# Editing a minibinder against a RelE/ParE family toxin

The target was a type II toxin-antitoxin system RelE/ParE family toxin from Chromatiaceae, possibly a single domain of it: MTQVRLTRGALDDIRRVLRCSEAEFGVAARTRYRILLDQALRDLAEDQGRIGVKSITDVRPGYFVYHLKWSKARVGGASVGRPRHLLVFSVDATGDVIIAAVAHEREMLERHLNP

The starting minibinder had 78 residues: DDEIVLTFDEKDAKPLARFYARLSSKDLSDSASKELKKAFKKALKKSSGDDFDIDGYDADELLLIFAAAIASEYKKLQ

Computed backbone of the complex, before any changes:
Amino acid sequence: MTQVRLTRGALDDIRRVLRCSEAEFGVAARTRYRILLDQALRDLAEDQGRIGVKSITDVRPGYFVYHLKWSKARVGGASVGRPRHLLVFSVDATGDVIIAAVAHEREMLERHLNP
Amino acid sequence: DDEIVLTFDEKDAKPLARFYARLSSKDLSDSASKELKKAFKKALKKSSGDDFDIDGYDADELLLIFAAAIASEYKKLQ
Repeated sequence: MTQVRLTRGALDDIRRVLRCSEAEFGVAARTRYRILLDQALRDLAEDQGRIGVKSITDVRPGYFVYHLKWSKARVGGASVGRPRHLLVFSVDATGDVIIAAVAHEREMLERHLNP
Repeated sequence: DDEIVLTFDEKDAKPLARFYARLSSKDLSDSASKELKKAFKKALKKSSGDDFDIDGYDADELLLIFAAAIASEYKKLQ
């Protein structure tokens, strides 16, 4: 059975995203972002090649990205209005998904522009 | 080194999966948060060393972080 595992970097990113969301937009926004992140992790556990998954081999061999927007419709109730983050992940030899980062879409652009 | 392997045996994962199913859409009360952290600490004694700082995370962050690790047990409850 496929498992999703988190690196320490991904844990730090998750904590940062949630705490920044709360500080800027309040507890309700933090809760909506947590639910969206949870849905996205479960969607990748179900199907690591689902719609929205893109290979980024030209930037980082063996890695994929998945923008949170592709899980928005699967969240019941109020959801994040305009998701701005994506999961960066790889797949190991056993087929498990390894989340390497939770990145803001702008941060991904900056990484490409700063060799 | 960067990878955290967060696996739980079935006996420890099942209580966490029930918490997850019941509370994932809500803010946690203080007592539920303490109960959840206690359950995570018990489960982690068996799967990882002292490296993981549970007290550095809020309870809802722990739910998210460990949801993937308990996904197989949660699926069995469905």

The site combined a strand, running through target Val4, Arg5 and Leu6, with a helical surface. There the target's hydrophobic Leu11, Ile14, Leu37 and Leu41 lay among Arg8, Arg15, Arg19, Arg30, Arg34, Arg42 and the acidic Asp38. The starting binder laid its N-terminal segment along the strand. Its third helix brought Leu64 and Ile65 to the hydrophobic patch, while its Asp58, Asp60 and Glu61 formed salt bridges with target arginines.

Every structure and binding effect described here was computed, and none was measured. A script chose the edits, and each variant was compared with the baseline, meaning the best design up to that point.

1. Y20W, in the binder's first helix, left predicted affinity about the same. Tyr20 had touched and hydrogen-bonded to target Asp38 and Arg42. Tryptophan lay against both without the hydrogen bonds, which suggested that an aromatic ring covering this spot could serve about as well without them. The baseline kept tyrosine.

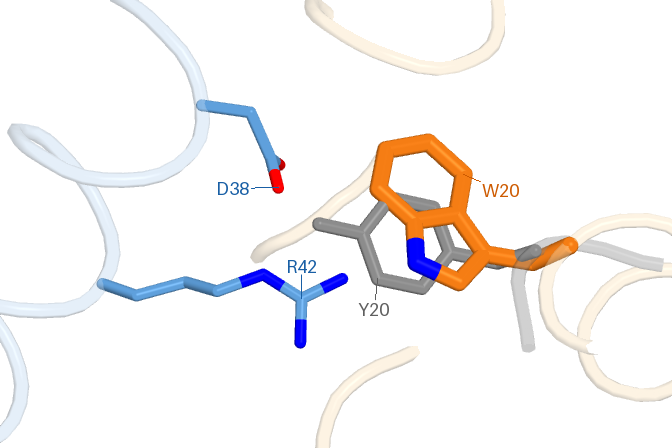
Y20W is shown beside target Asp38 and Arg42, with the old side chain gray, the new one orange and target residues blue. In every panel, a dashed line is a polar contact in that particular model; the description keeps to bonds found in a majority of the models.

2. F19L, one position earlier, was favored by the calculation and entered the baseline. Neither side chain had a steady contact with the target. Elsewhere, binder Asp1 gained contacts with target Thr7 and Gly9, and binder Glu61 gained a salt bridge to Arg15, while other contacts disappeared. The smaller side chain may have changed how the binder settled, but no direct contact explained the gain.

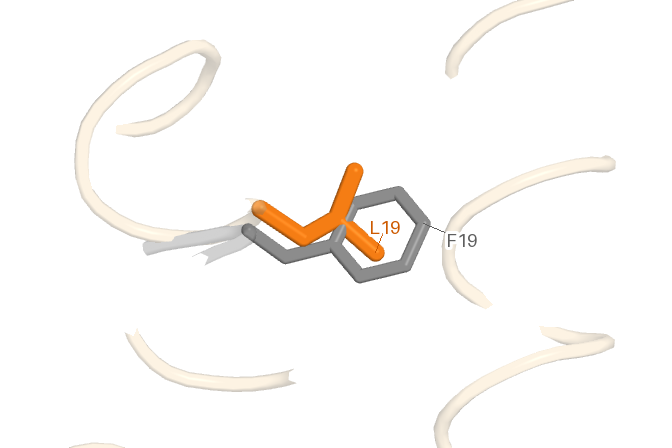
F19L is shown with no target residue near enough to be drawn.

3. E3I, in the N-terminal segment, gave a better predicted binder and was carried forward. Glu3 had formed a salt bridge with target Arg5 and touched Ile98. Isoleucine gave up the charge pair and rested against both residues. An arginine has a hydrocarbon stem beneath its charged tip, so Arg5 and Ile98 together probably offered a surface suited to a nonpolar side chain.

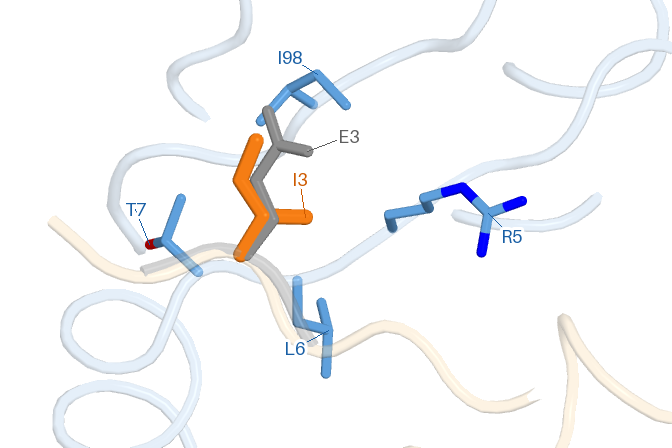
E3I is shown with target Arg5, Leu6, Thr7 and Ile98.

4. With D2E next door, predicted affinity was higher, and this variant became the baseline. Asp2 had held target Arg8 through a hydrogen bond between their backbones. Glutamate preserved that bond and added a salt bridge to the same arginine, plausibly because one more methylene let its charge reach. Farther away, the backbone of binder Leu23 gained a hydrogen bond to target Arg34.

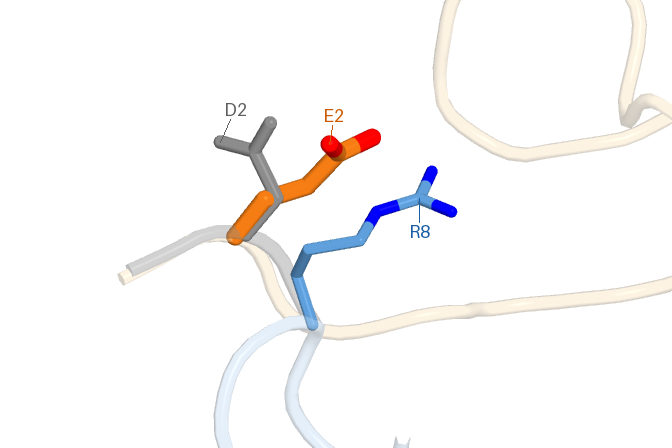
D2E is shown with target Arg8.

5. S72P, in the loop after the third helix, was disfavored by the calculation. Ser72 had touched target Met1 and hydrogen-bonded to the backbone of Thr2. Proline touched Met1 and Gln3 without that bond, and binder Ala71 lost contact with target Val4 and Arg42. Proline restricts the backbone and lacks an amide hydrogen, which may have disturbed the exit from the helix.

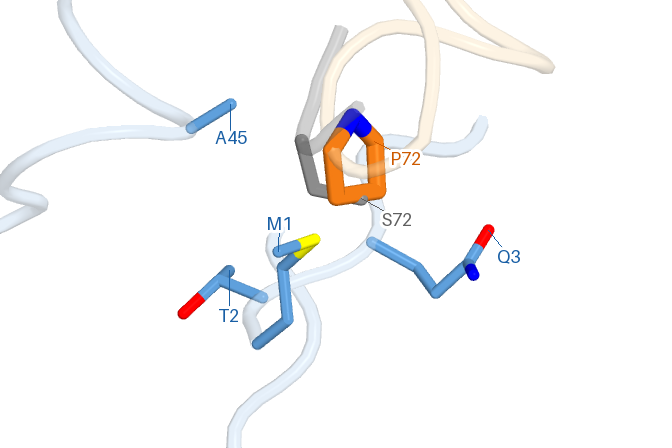
S72P is shown with target Met1, Thr2, Gln3 and Ala45.

6. L63Y, within the third helix, made a far poorer predicted binder. Leu63 had leaned on target Arg34, and tyrosine reached Asp38 as well. However, binder Asp58 lost its salt bridge to target Arg19, and binder Val5 parted from Arg5. The larger ring may have gained its local contact by displacing other parts of the interface.

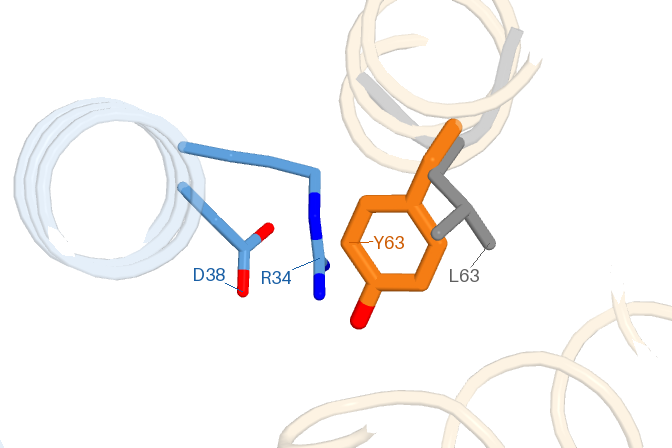
L63Y is shown with target Arg34 and Asp38.

7. L23G, in the first helix, lowered predicted affinity. The backbone hydrogen bond to target Arg34 survived, so the contacts did not account for the loss. Glycine removes the side chain and makes a helix more flexible, so the cost may have arisen within the binder itself.

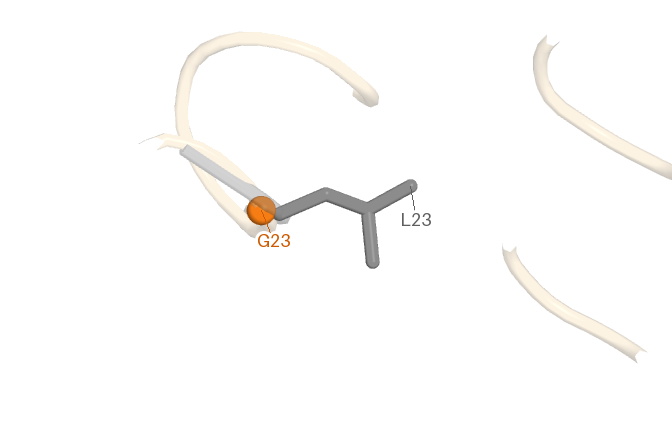
L23G is shown without target residues, none being close enough to draw.

8. The calculation disfavored A69I, in the third helix. Alanine and isoleucine both only grazed target Gln3 and Val4, but binder Val5 and Ala71 lost their contacts with the target strand. The added bulk apparently found no useful surface and may have shifted its neighbors.

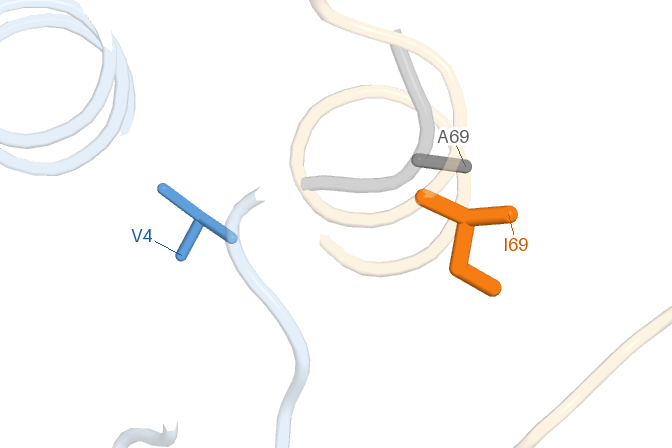
A69I is shown with target Val4.

9. A68S, at the adjacent helix position, left predicted affinity essentially unchanged. Ala68 had sat against target Leu6, whereas serine hydrogen-bonded to Gln3 and the backbone of Val4. The new polar bonds seemed roughly to offset the lost nonpolar contact. Alanine stayed in the baseline.

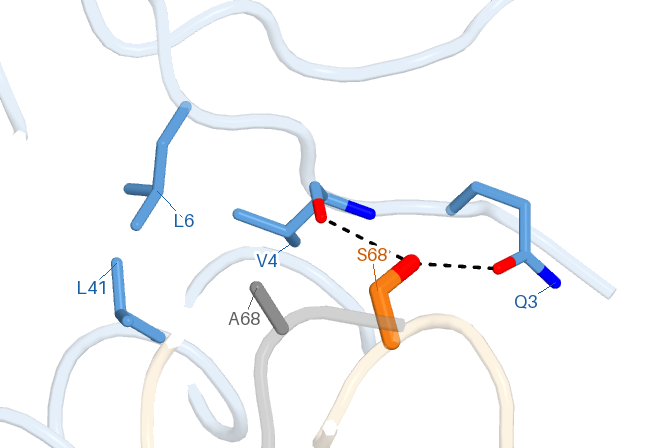
A68S is shown with target Gln3, Val4, Leu6 and Leu41.

10. With D1Y, at the binder's N-terminus, predicted affinity was far lower. Asp1 had hydrogen-bonded to target Thr7 and the backbone of Gly9. Tyrosine still touched Thr7 but made neither bond, and binder Val5 and Ala68 lost contacts along the strand. A short hydrogen-bond acceptor probably secured this end of the chain in a way the large ring could not.

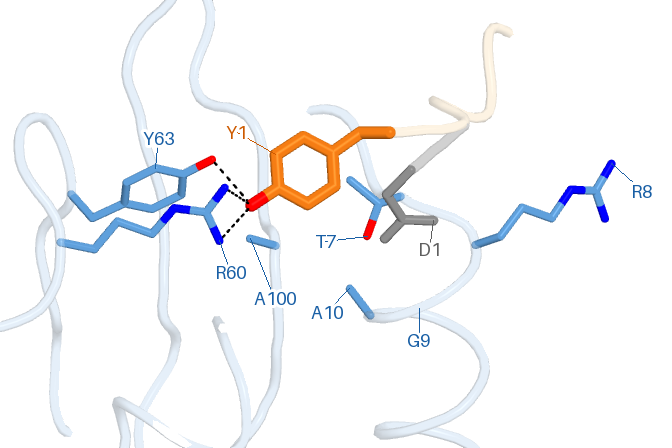
D1Y is shown with nearby target residues, including Thr7, Arg8 and Gly9.

11. Y20R, back in the first helix, was strongly disfavored by the calculation. In this baseline, Tyr20 touched and hydrogen-bonded to target Asp38. Arginine formed a salt bridge with that aspartate but also brought positive charge close to target Arg42. Repulsion, perhaps together with the loss of the aromatic ring, appeared to outweigh the new pairing.

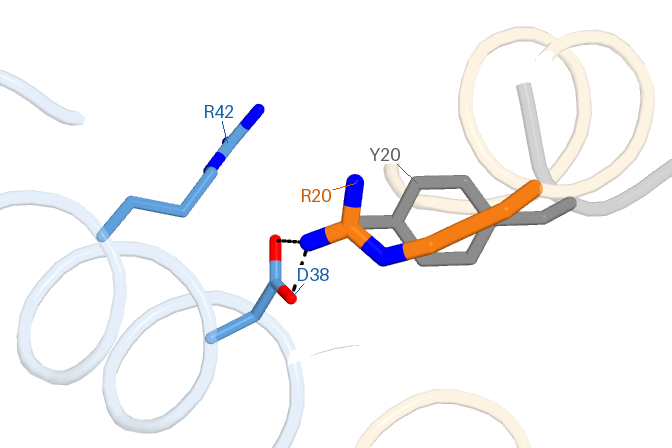
Y20R is shown with target Asp38 and Arg42.

12. L63D put an acid into the third helix and gave a far poorer predicted binder. Aspartate kept leucine's contact with target Arg34 and added a salt bridge, but it also sat near the like charge of target Asp38. Binder Glu2 lost its salt bridge to Arg8 as well. Taken with the tyrosine variant, this suggested that a moderately sized nonpolar residue best suited this spot beside mixed charges.

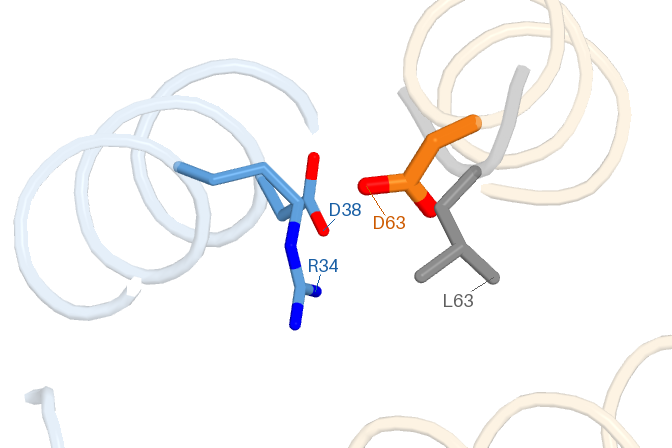
L63D is shown with target Arg34 and Asp38.

13. S72R, in the loop after that helix, raised predicted affinity and joined the baseline. Arginine exchanged serine's Met1 contact and Thr2 hydrogen bond for contact along target Thr2 and Gln3, while the backbone of binder Ala68 gained a hydrogen bond to Gln3. Proline had also lost the serine bond, so that loss alone could not explain its result. A long side chain on a freer backbone may simply have fitted better.

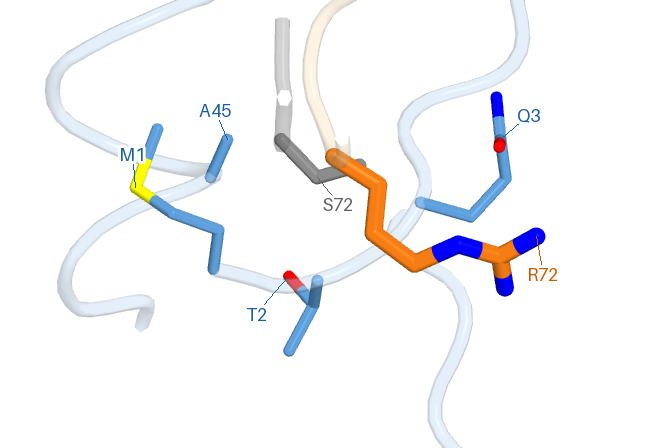
S72R is shown with target Met1, Thr2, Gln3 and Ala45.

14. G56Q, in the loop before the third helix, was a poorer predicted binder. The backbone hydrogen bond to target Arg15 persisted, and the glutamine side chain added no contact. Changes elsewhere went both ways and offered no clear explanation. Glycine may have allowed a loop shape that glutamine adopted less easily.

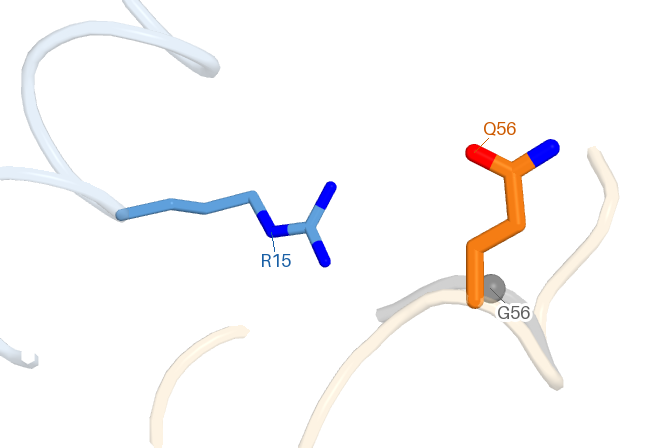
G56Q is shown with target Arg15.

15. Predicted affinity was lower with S25T, in the loop after the first helix. Serine had brushed target Thr31, Arg34 and Ile35, while threonine brushed only Ile35. Target Arg34 also lost its hydrogen bond with binder Leu23 and its salt bridge with binder Asp60. The extra methyl group may have unsettled the arrangement around that arginine.

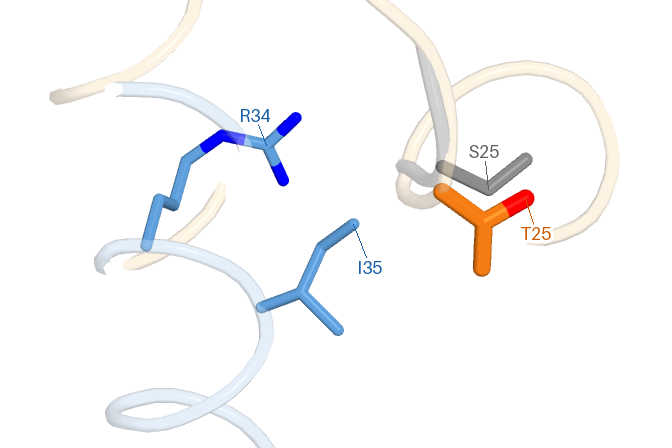
S25T is shown with target Arg34 and Ile35.

16. A69I, repeated on the baseline that now carried Arg72, was strongly disfavored by the calculation. Alanine's faint contact with target Gln3 and Val4 gave way to no steady contact, and binder Ile4 and Val5 lost their packing against target Leu6 and Arg5. Losses on both backgrounds suggested that this helix position accommodated a bulky, branched residue poorly.

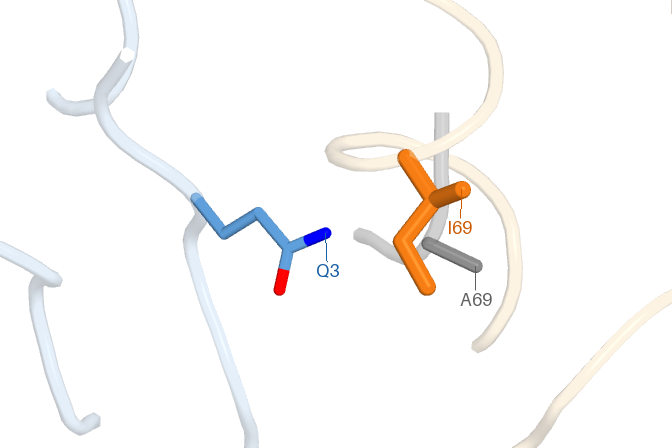
A69I is shown with target Gln3.

17. K26R, in the loop after the first helix, lowered predicted affinity. Both residues hydrogen-bonded to target Arg34 through the backbone, and both were positively charged. Binder Ile4, Leu23 and Asp60 lost contacts with target Leu6, Arg34 and Arg30, respectively, but nothing at the edited position explained why. Lysine stayed.

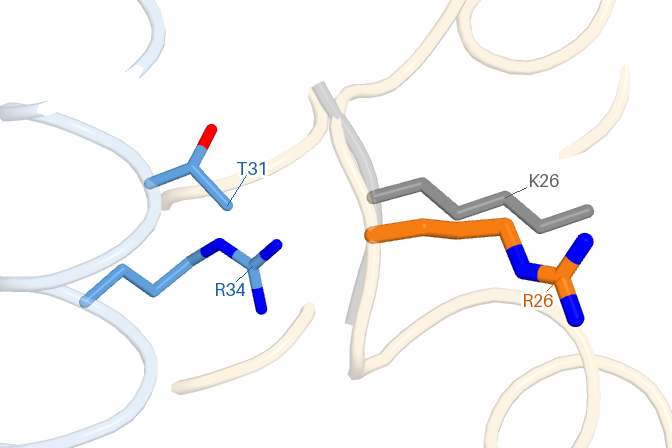
K26R is shown with target Thr31 and Arg34.

The best design overall was variant 13, which carried F19L, E3I, D2E and S72R. It was a far better predicted binder than the starting design, and its interface was modelled with confidence.

Its sequence was: DEIIVLTFDEKDAKPLARLYARLSSKDLSDSASKELKKAFKKALKKSSGDDFDIDGYDADELLLIFAAAIAREYKKLQ

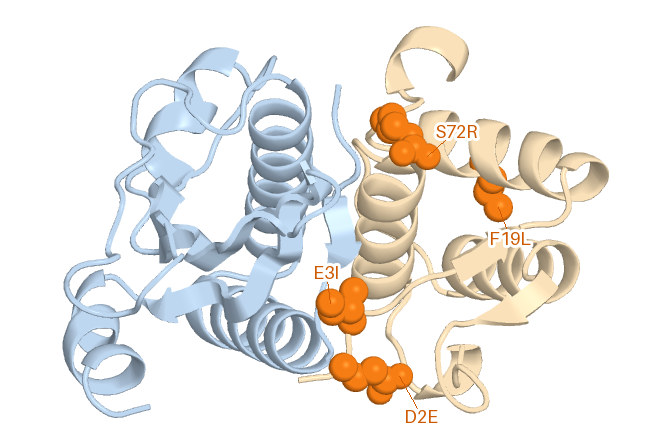
The whole final complex is shown with the target pale blue, the binder pale orange and the side chains changed by D2E, E3I, F19L and S72R as orange spheres.

So what did this target want from a binder? Along its strand, the predictions favored an extended segment held by backbone hydrogen bonds from binder positions 2 and 4. That segment did best with a short acceptor, Asp1, for target Thr7 and Gly9, a longer acid, Glu2, for Arg8, and nonpolar Ile3 over Arg5 and Ile98. Near the target's N-terminus, either alanine or serine served at binder position 68, and arginine was preferred at 72. Leucine was preferred to phenylalanine at binder position 19, despite making no steady target contact.

Across the target's helices, the favored design placed Leu64 and Ile65 on hydrophobic surface and set Asp58, Asp60 and Glu61 against arginines, although no edit tested these positions. The predictions favored an uncharged aromatic residue at binder position 20 and leucine at 63, near target Asp38 and Arg34, with the binder's backbone at 23, 24 and 26 also holding Arg34.

They disfavored charges that gained a partner while approaching a like charge, as at binder positions 20 and 63, and added bulk at 1, 25, 56, 63 and 69. Glycine at 23, arginine at 26 and proline at 72 also lowered predicted affinity.